The target is a cupin type-2 domain-containing protein from Bacteroidia, possibly a single domain of it.

Target sequence: MYTTNHKKAELRPNPFNADVRVLFSDNKIDFLHLELEAGKMLAKVKIDVPAYFYTLEGNPEILVDNEKVIADIDDFQYCPAGSEHCINNPGNTKARILVIKSLD

Starting nanobody, numbered sequentially along the chain: QVQLVESGGGLVQAGGTLKLSCAASGSTSDIALRAWYRQAPGKQRELVASIYNDGDTHYADSVKGRFTISKDNAENTLYLRMNSLKPEDTAVYYCKAIRLASGRYNDYWGQGTQVTVSS

Modelled complex:
Amino acid sequence: MYTTNHKKAELRPNPFNADVRVLFSDNKIDFLHLELEAGKMLAKVKIDVPAYFYTLEGNPEILVDNEKVIADIDDFQYCPAGSEHCINNPGNTKARILVIKSLD
Amino acid sequence: QVQLVESGGGLVQAGGTLKLSCAASGSTSDIALRAWYRQAPGKQRELVASIYNDGDTHYADSVKGRFTISKDNAENTLYLRMNSLKPEDTAVYYCKAIRLASGRYNDYWGQGTQVTVSS
């Protein structure tokens, strides 16, 4: 059995300088913990793999292509491969999001 | 498309030194950051060090003070100088590049080079 916690997890360096922690990663899949301070905004990007967002804490703003939601805890979004996405935290508290990427 | 090829691995005794290289080819002008990872048998791949285009670096605690990441932009080559090697540094070492161009984000990995540190 493998077990970890985002507080002990390895930082994933990224162009946005965001707090991204690796819960699990192999050649097929990434399980990433994203933490956004109040007011943190990320740039829009297209990624060639599908991504899945699950809100753990706070009310992040999730954009996928032309659709936007303010997510609540336990909300889920699917971002198809090649779609544009953006994750923002416009509120006054931190947000935490589980980000899953299917790599193959 | 970016291709990454690692070299410089080998067998070395504890306390020894190695220098790894990672040659990049293809669409390399938009690489935003590069990194070294390693994977020991039965373990997950872990970050060793990273370097941003502006020269900012990050090191895993286990290698800080012993390893140095650097790059040569003219040769499109990433380096890892490994000093004071320990048996626990034994792993396959992988080069990674992140390309970000016009909002497009891509990860690229090399095939890896074996480093073995004997007692």

Every structure and outcome here reflects how a model predicts the interface, and none is a laboratory measurement.

The first candidate is I98G/G103R, both in the nanobody's CDR3. Ile98 rests on target Pro15, and Gly103 forms a backbone-to-backbone hydrogen bond with target Lys46. The pair is computed to be strongly unfavorable, and no reliable pose emerges. Lost nonpolar contact or a positive charge near the target's lysines could be responsible, but the swaps are not separated.

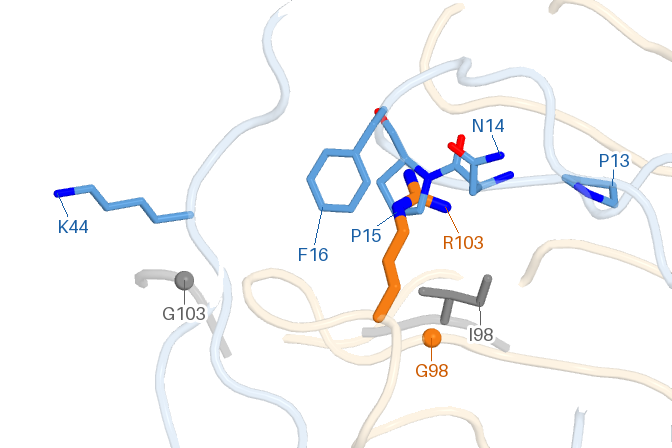
I98G/G103R overlaid on the parent pose near target Pro15 and Lys44, with old side chains gray, new ones orange and target residues blue. Throughout, dashed lines are the polar contacts of just the one model drawn; the discussion ignores those that don't recur across predictions.

Y52G/G103L again replaces the glycine bonded to target Lys46, along with CDR2's Tyr52, which lies against target Asn14 and hydrogen-bonds to its backbone. This is expected to reduce affinity sharply. The nanobody cannot be placed with confidence, perhaps because one site is emptied while the other is crowded.

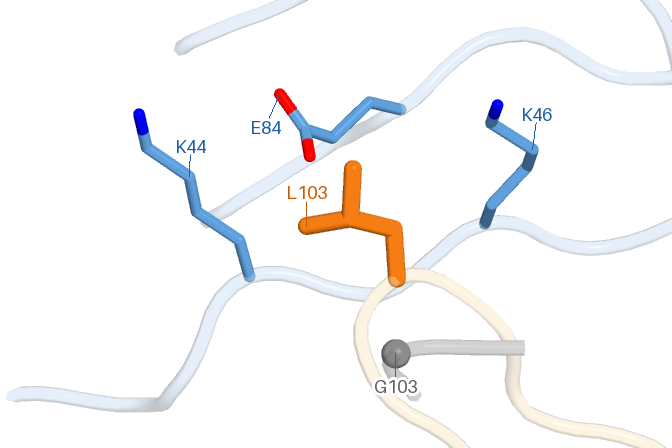
G103L beside target Lys44, Lys46 and Glu84.

S102R changes a CDR3 serine with no lasting target contact. Even alone, the swap is computed to be highly unfavorable, leaving the binding mode unresolved. Target Lys44 and Lys46 are nearby, so charge repulsion is a plausible cause.

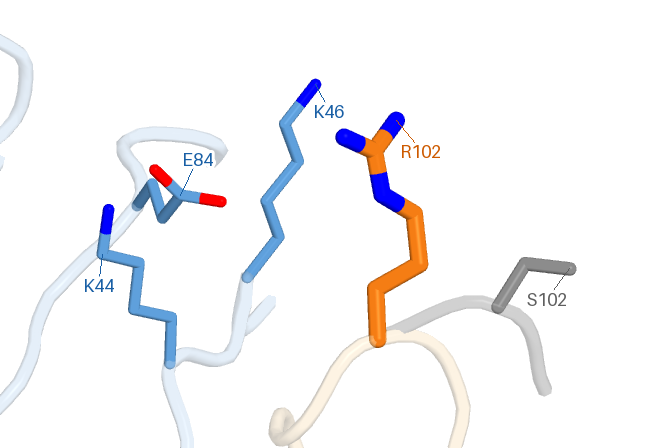
S102R overlaid on the parent pose near target Lys44, Lys46 and Glu84.

In L33I/L100I, CDR1's Leu33 starts out covering target Pro13, Asn14 and Pro15, while CDR3's Leu100 meets target Pro15 and Phe16. A large drop in affinity is expected, and the model finds no dependable arrangement. Isoleucine is similarly hydrophobic but branches closer to the backbone, so shape may matter at one or both sites.

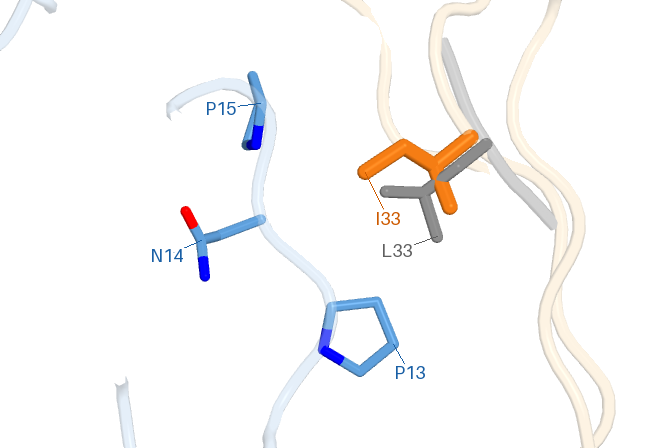
L33I against target Pro13, Asn14 and Pro15.

S50M/N106H replaces CDR2's Ser50, which touches target Pro13, and CDR3's Asn106, which hydrogen-bonds to target Asp48. The candidate is computed to be very unfavorable, with no trustworthy pose. Methionine may crowd the proline, or histidine may serve the aspartate poorly.

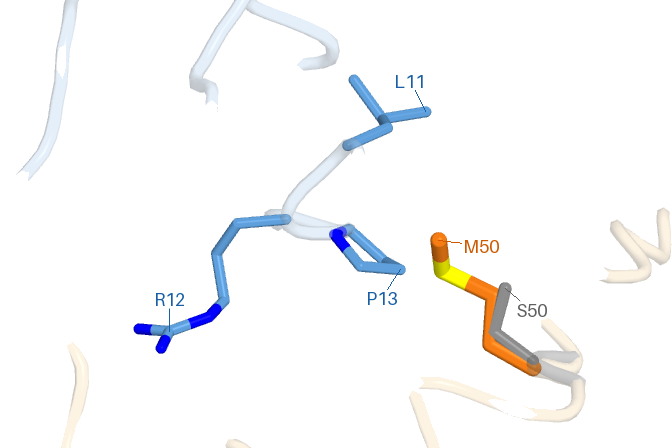
S50M overlaid on the parent pose near target Leu11, Arg12 and Pro13.

R34M swaps a CDR1 arginine that makes no steady contact with the target. It is expected to enhance affinity and becomes the parent sequence. Met34 also stays clear of the target, so contacts do not explain the gain. Removing a positive charge, or altering how the nanobody's own loops are supported, might help indirectly.

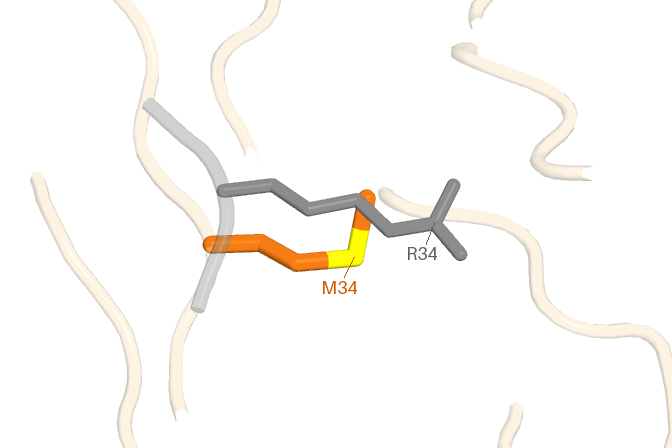
R34M, with no target residue close enough to be drawn.

L33R/Y52Q alters the nanobody leucine spanning target Pro13 to Pro15 and the tyrosine bonded to target Asn14. Together they are expected to reduce affinity greatly. No convincing complex forms in the model, possibly because both swaps put polar groups where hydrophobic surface met the target loop.

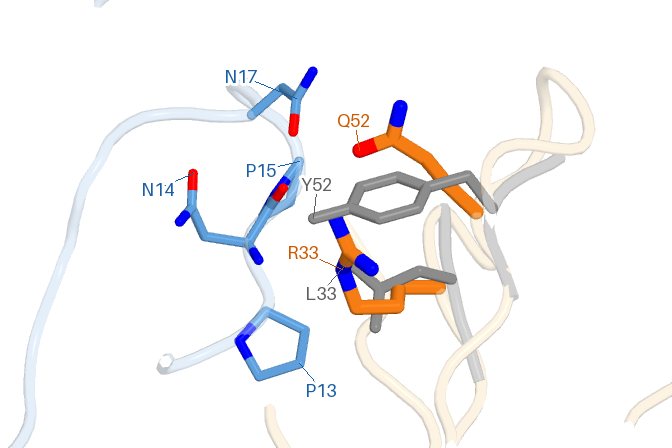
L33R/Y52Q overlaid on the parent pose near target Pro13, Asn14, Pro15 and Asn17.

L33R is then made alone, removing the leucine's contact with that same loop. It too is computed to be strongly unfavorable and yields no settled pose. The arginine is therefore enough to disrupt the modelled interface, probably because a long, charged side chain fits poorly against prolines and near target Arg12.

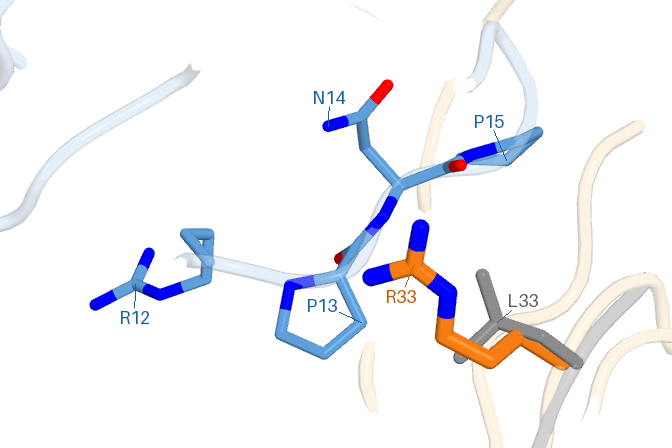
L33R overlaid on the parent pose near target Arg12, Pro13, Asn14 and Pro15.

L100R replaces a CDR3 leucine that, in the current parent sequence, leans on target Phe16. The expected reduction in affinity is large. Arg100 hydrogen-bonds to the backbone of target Lys44, and nanobody Tyr52 and Asp56 reach target Asn17, but nanobody Tyr105 loses its bond to target Lys46 and its contact with Ile47. Extra positive charge beside the target's lysines may outweigh the new contacts.

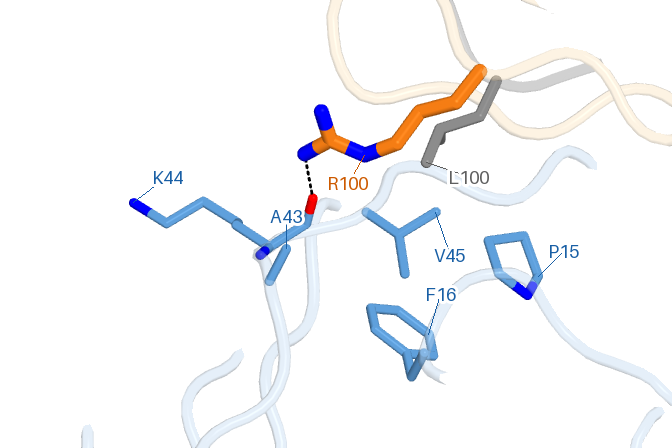
L100R near target Pro15, Phe16, Lys44 and Val45.

Y52S/I98Y exchanges the nanobody's tyrosine at target Asn14 and its isoleucine at target Pro15. The result is computed to be markedly unfavorable. Ser52 no longer holds the target, Tyr98 meets target Pro13 instead, and nanobody Leu33 slips off Pro15. A side chain too short at one site or too bulky at the other may loosen the fit around the loop.

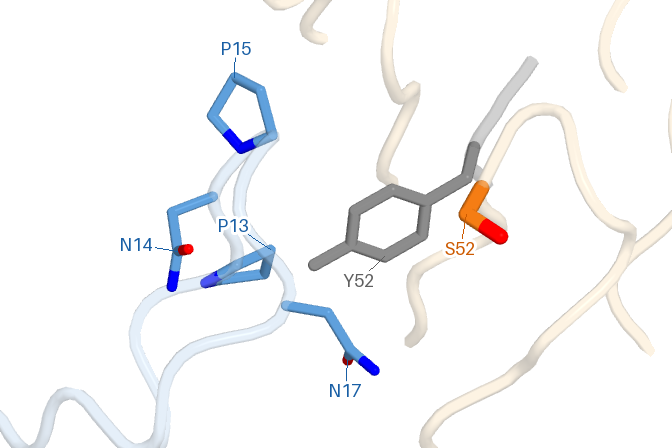
Y52S near target Pro13, Asn14, Pro15 and Asn17.

A32Y/Y52T changes CDR1's Ala32, which touches target Pro15, together with the tyrosine bonded to target Asn14. Affinity is expected to fall steeply, and the pose becomes uncertain. A ring may not fit in alanine's space, and threonine may be too short to replace Tyr52.

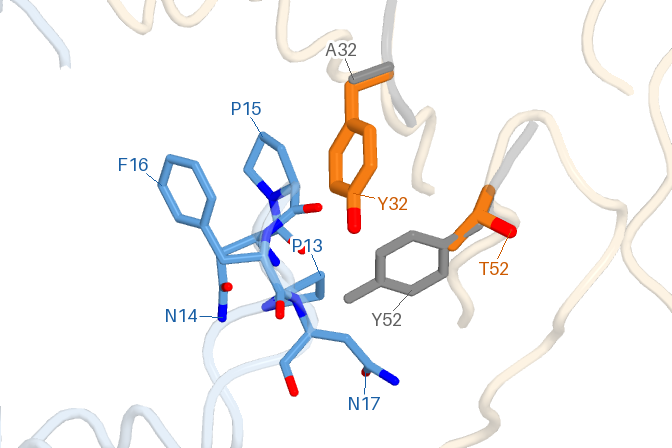
A32Y/Y52T overlaid on the parent pose near target Pro13 through Asn17.

L100D returns to the nanobody leucine on target Phe16. It is computed to be roughly neutral and is not carried forward. Asp100 only grazes target Pro15, while nanobody Leu47 gains target Leu11, and nanobody Tyr52 and Asp56 gain target Asn17. Nanobody Tyr105 loses the same contacts as with L100R, so those losses alone cannot explain the arginine's penalty. Charge or length is the likelier difference.

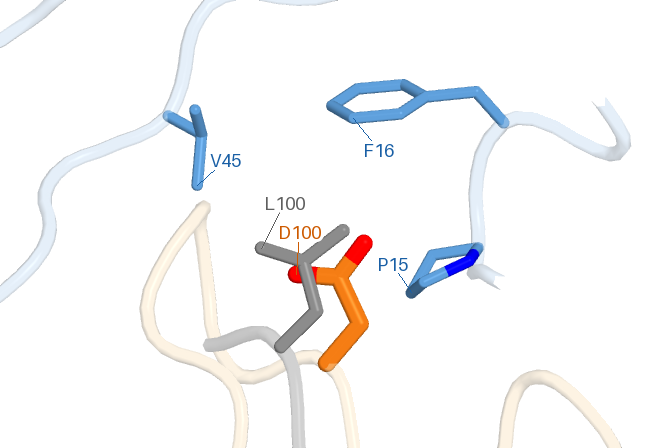
L100D near target Pro15, Phe16 and Val45.

H58V/G103W replaces CDR2's His58, which now lies against target Leu11, and the glycine paired with target Lys46. The candidate is expected to reduce affinity. Val58 scarcely reaches Leu11, while Trp103 keeps the backbone hydrogen bond. That bond evidently does not require glycine, and the cost could come from either the thinner Leu11 contact or tryptophan's bulk.

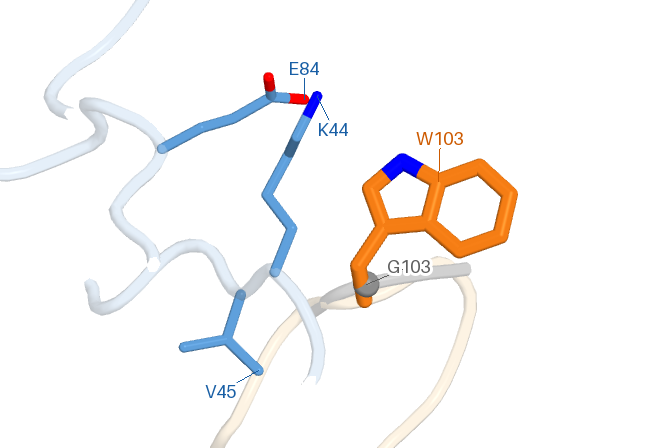
G103W near target Lys44, Val45 and Glu84.

Y52L/Y105R swaps the tyrosine at target Asn14 and CDR3's Tyr105, which contacts target Pro15, Phe16 and Ile47 and pairs its backbone with target Lys46. This is computed to be severely unfavorable, and no pose is well supported. Arginine is probably a poor substitute for a ring in that nonpolar patch, though Y52L could also contribute.

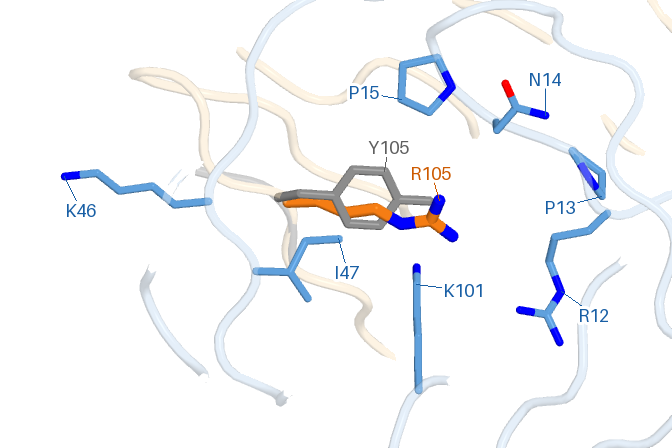
Y105R overlaid on the parent pose near target Arg12, Pro15, Lys46 and Ile47.

Y52L/N106R again removes the tyrosine at target Asn14, this time with the asparagine that hydrogen-bonds to target Asp48. The pair is expected to enhance affinity and becomes the parent sequence. Arg106 lies against Asp48 and forms a salt bridge with it. Nanobody Leu52 touches target Asn17, and nanobody Asp56 hydrogen-bonds to the same residue. Charge pairing is an appealing explanation, although neither swap is isolated. Leucine's acceptance here also points toward Y105R as the main liability in the previous candidate.

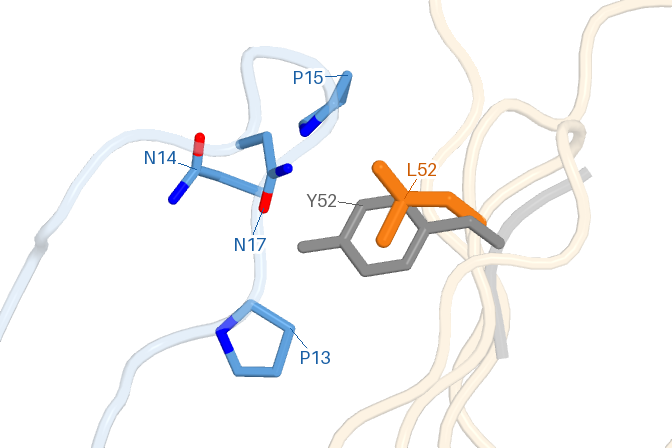
Y52L near target Pro13, Asn14, Pro15 and Asn17.

L33I/Y105F changes the nanobody's Leu33, now on target Pro13 and Asn14, and its Tyr105, which touches target Pro15 and Ile47 and bonds to the Lys46 backbone. These conservative swaps are computed to be strongly unfavorable. Ile33 keeps its contacts and adds Pro15. Phe105 meets target Pro15, Phe16 and Val45 but gives up Ile47 and the backbone bond, and nanobody Arg106 loses its salt bridge. A shift in CDR3 may be the cause, though L33I has now appeared in two unfavorable pairs and remains suspect.

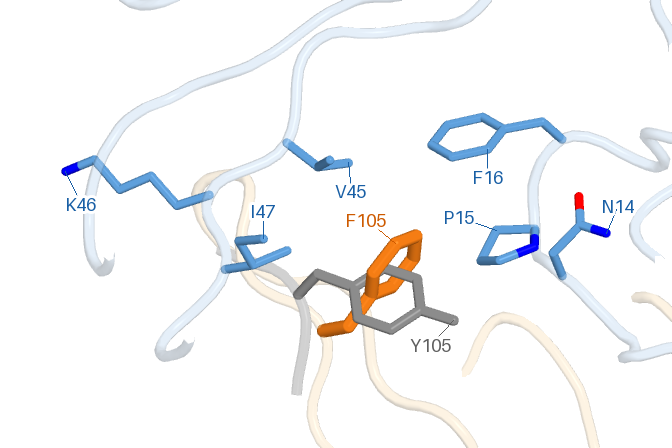
Y105F near target Pro15, Phe16, Val45, Lys46 and Ile47.

D30G removes a CDR1 aspartate with no persistent target contact. Affinity is expected to stay about the same, and the parent sequence is kept. Gly30 does not engage the target either. Nanobody Tyr105 picks up target Phe16 and Val45 while nanobody Asp56 loses its bond to target Asn17, changes that may offset each other.

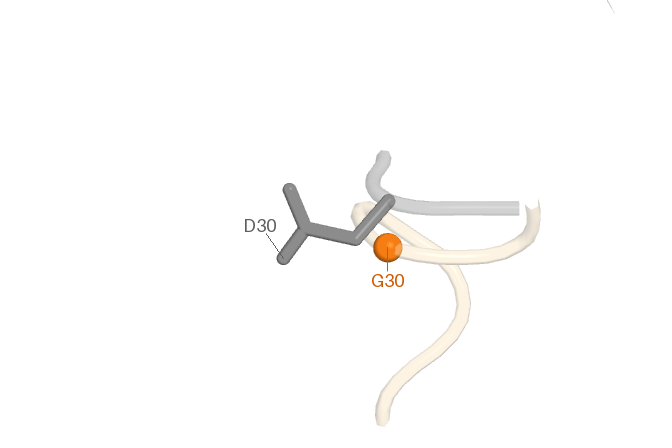
D30G, with no target residue near enough to be shown.

I98G/S102D replaces the CDR3 isoleucine on target Pro15 and the serine that has no steady partner. The candidate is computed to be favorable and becomes the parent sequence. Gly98 leaves the target, the backbone of Asp102 hydrogen-bonds to target Lys46, and nanobody Arg104 settles against that lysine. Nanobody Leu100 and Tyr105 lose target Phe16 and Ile47, respectively, while nanobody Glu46 is no longer close to the like-charged target Glu10.

An acid near the target's lysines may help, which would fit the opposite result for S102R, but the credit cannot be divided between the swaps. Since Gly98 is tolerated here, G103R looks the likelier problem in the first candidate.

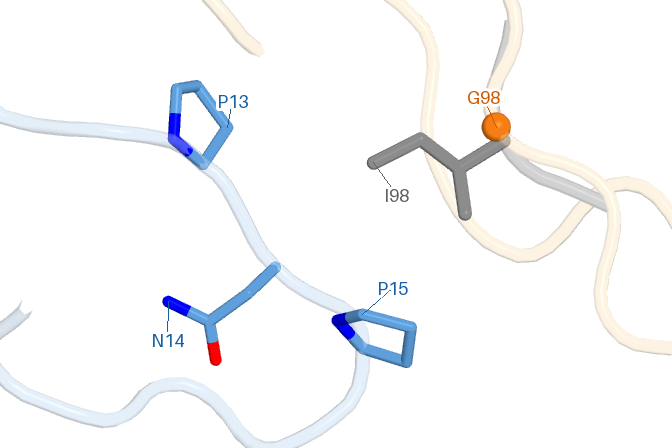
I98G near target Pro13, Asn14 and Pro15.

The best design overall carries R34M/Y52L/I98G/S102D/N106R. It is computed to be far more favorable than the starting nanobody, and its interface is predicted with confidence.

Final sequence: QVQLVESGGGLVQAGGTLKLSCAASGSTSDIALMAWYRQAPGKQRELVASILNDGDTHYADSVKGRFTISKDNAENTLYLRMNSLKPEDTAVYYCKAGRLADGRYRDYWGQGTQVTVSS

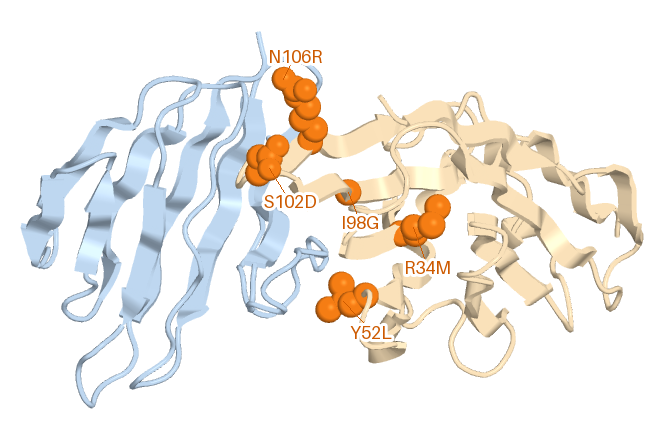
The whole final complex, with the target pale blue, the nanobody pale orange and side chains that differ from the start as orange spheres.

The predictions favor a close, largely nonpolar fit along the target loop from Glu10 to Asn17. Nanobody Leu33 spans target Pro13 to Pro15, with small Ala32 and Ser50 flanking it and Leu100 and aromatic Tyr105 also meeting Pro15. At one end, nanobody Leu47 and His58 cover target Leu11, and the Leu47 backbone bonds to target Glu10. At the other, nanobody Leu52 and a hydrogen bond from Asp56 engage target Asn17.

Along target Lys46 and Asp48, the predictions favor backbone pairing and well-placed charge. Nanobody Asp102, Gly103 and Tyr105 bond to Lys46 through their backbones, while nanobody Arg104 and Arg106 form salt bridges with Asp48. Away from the contacts, methionine is preferred to arginine at nanobody position 34.

The clearest thing to avoid is arginine at nanobody positions 33, 100 and 102, each strongly disfavored on its own. Evidence from paired swaps also counsels against bulk at 32, 50 and 103, very short side chains at 52, isoleucine at 33 and replacing Tyr105, although those individual effects remain uncertain.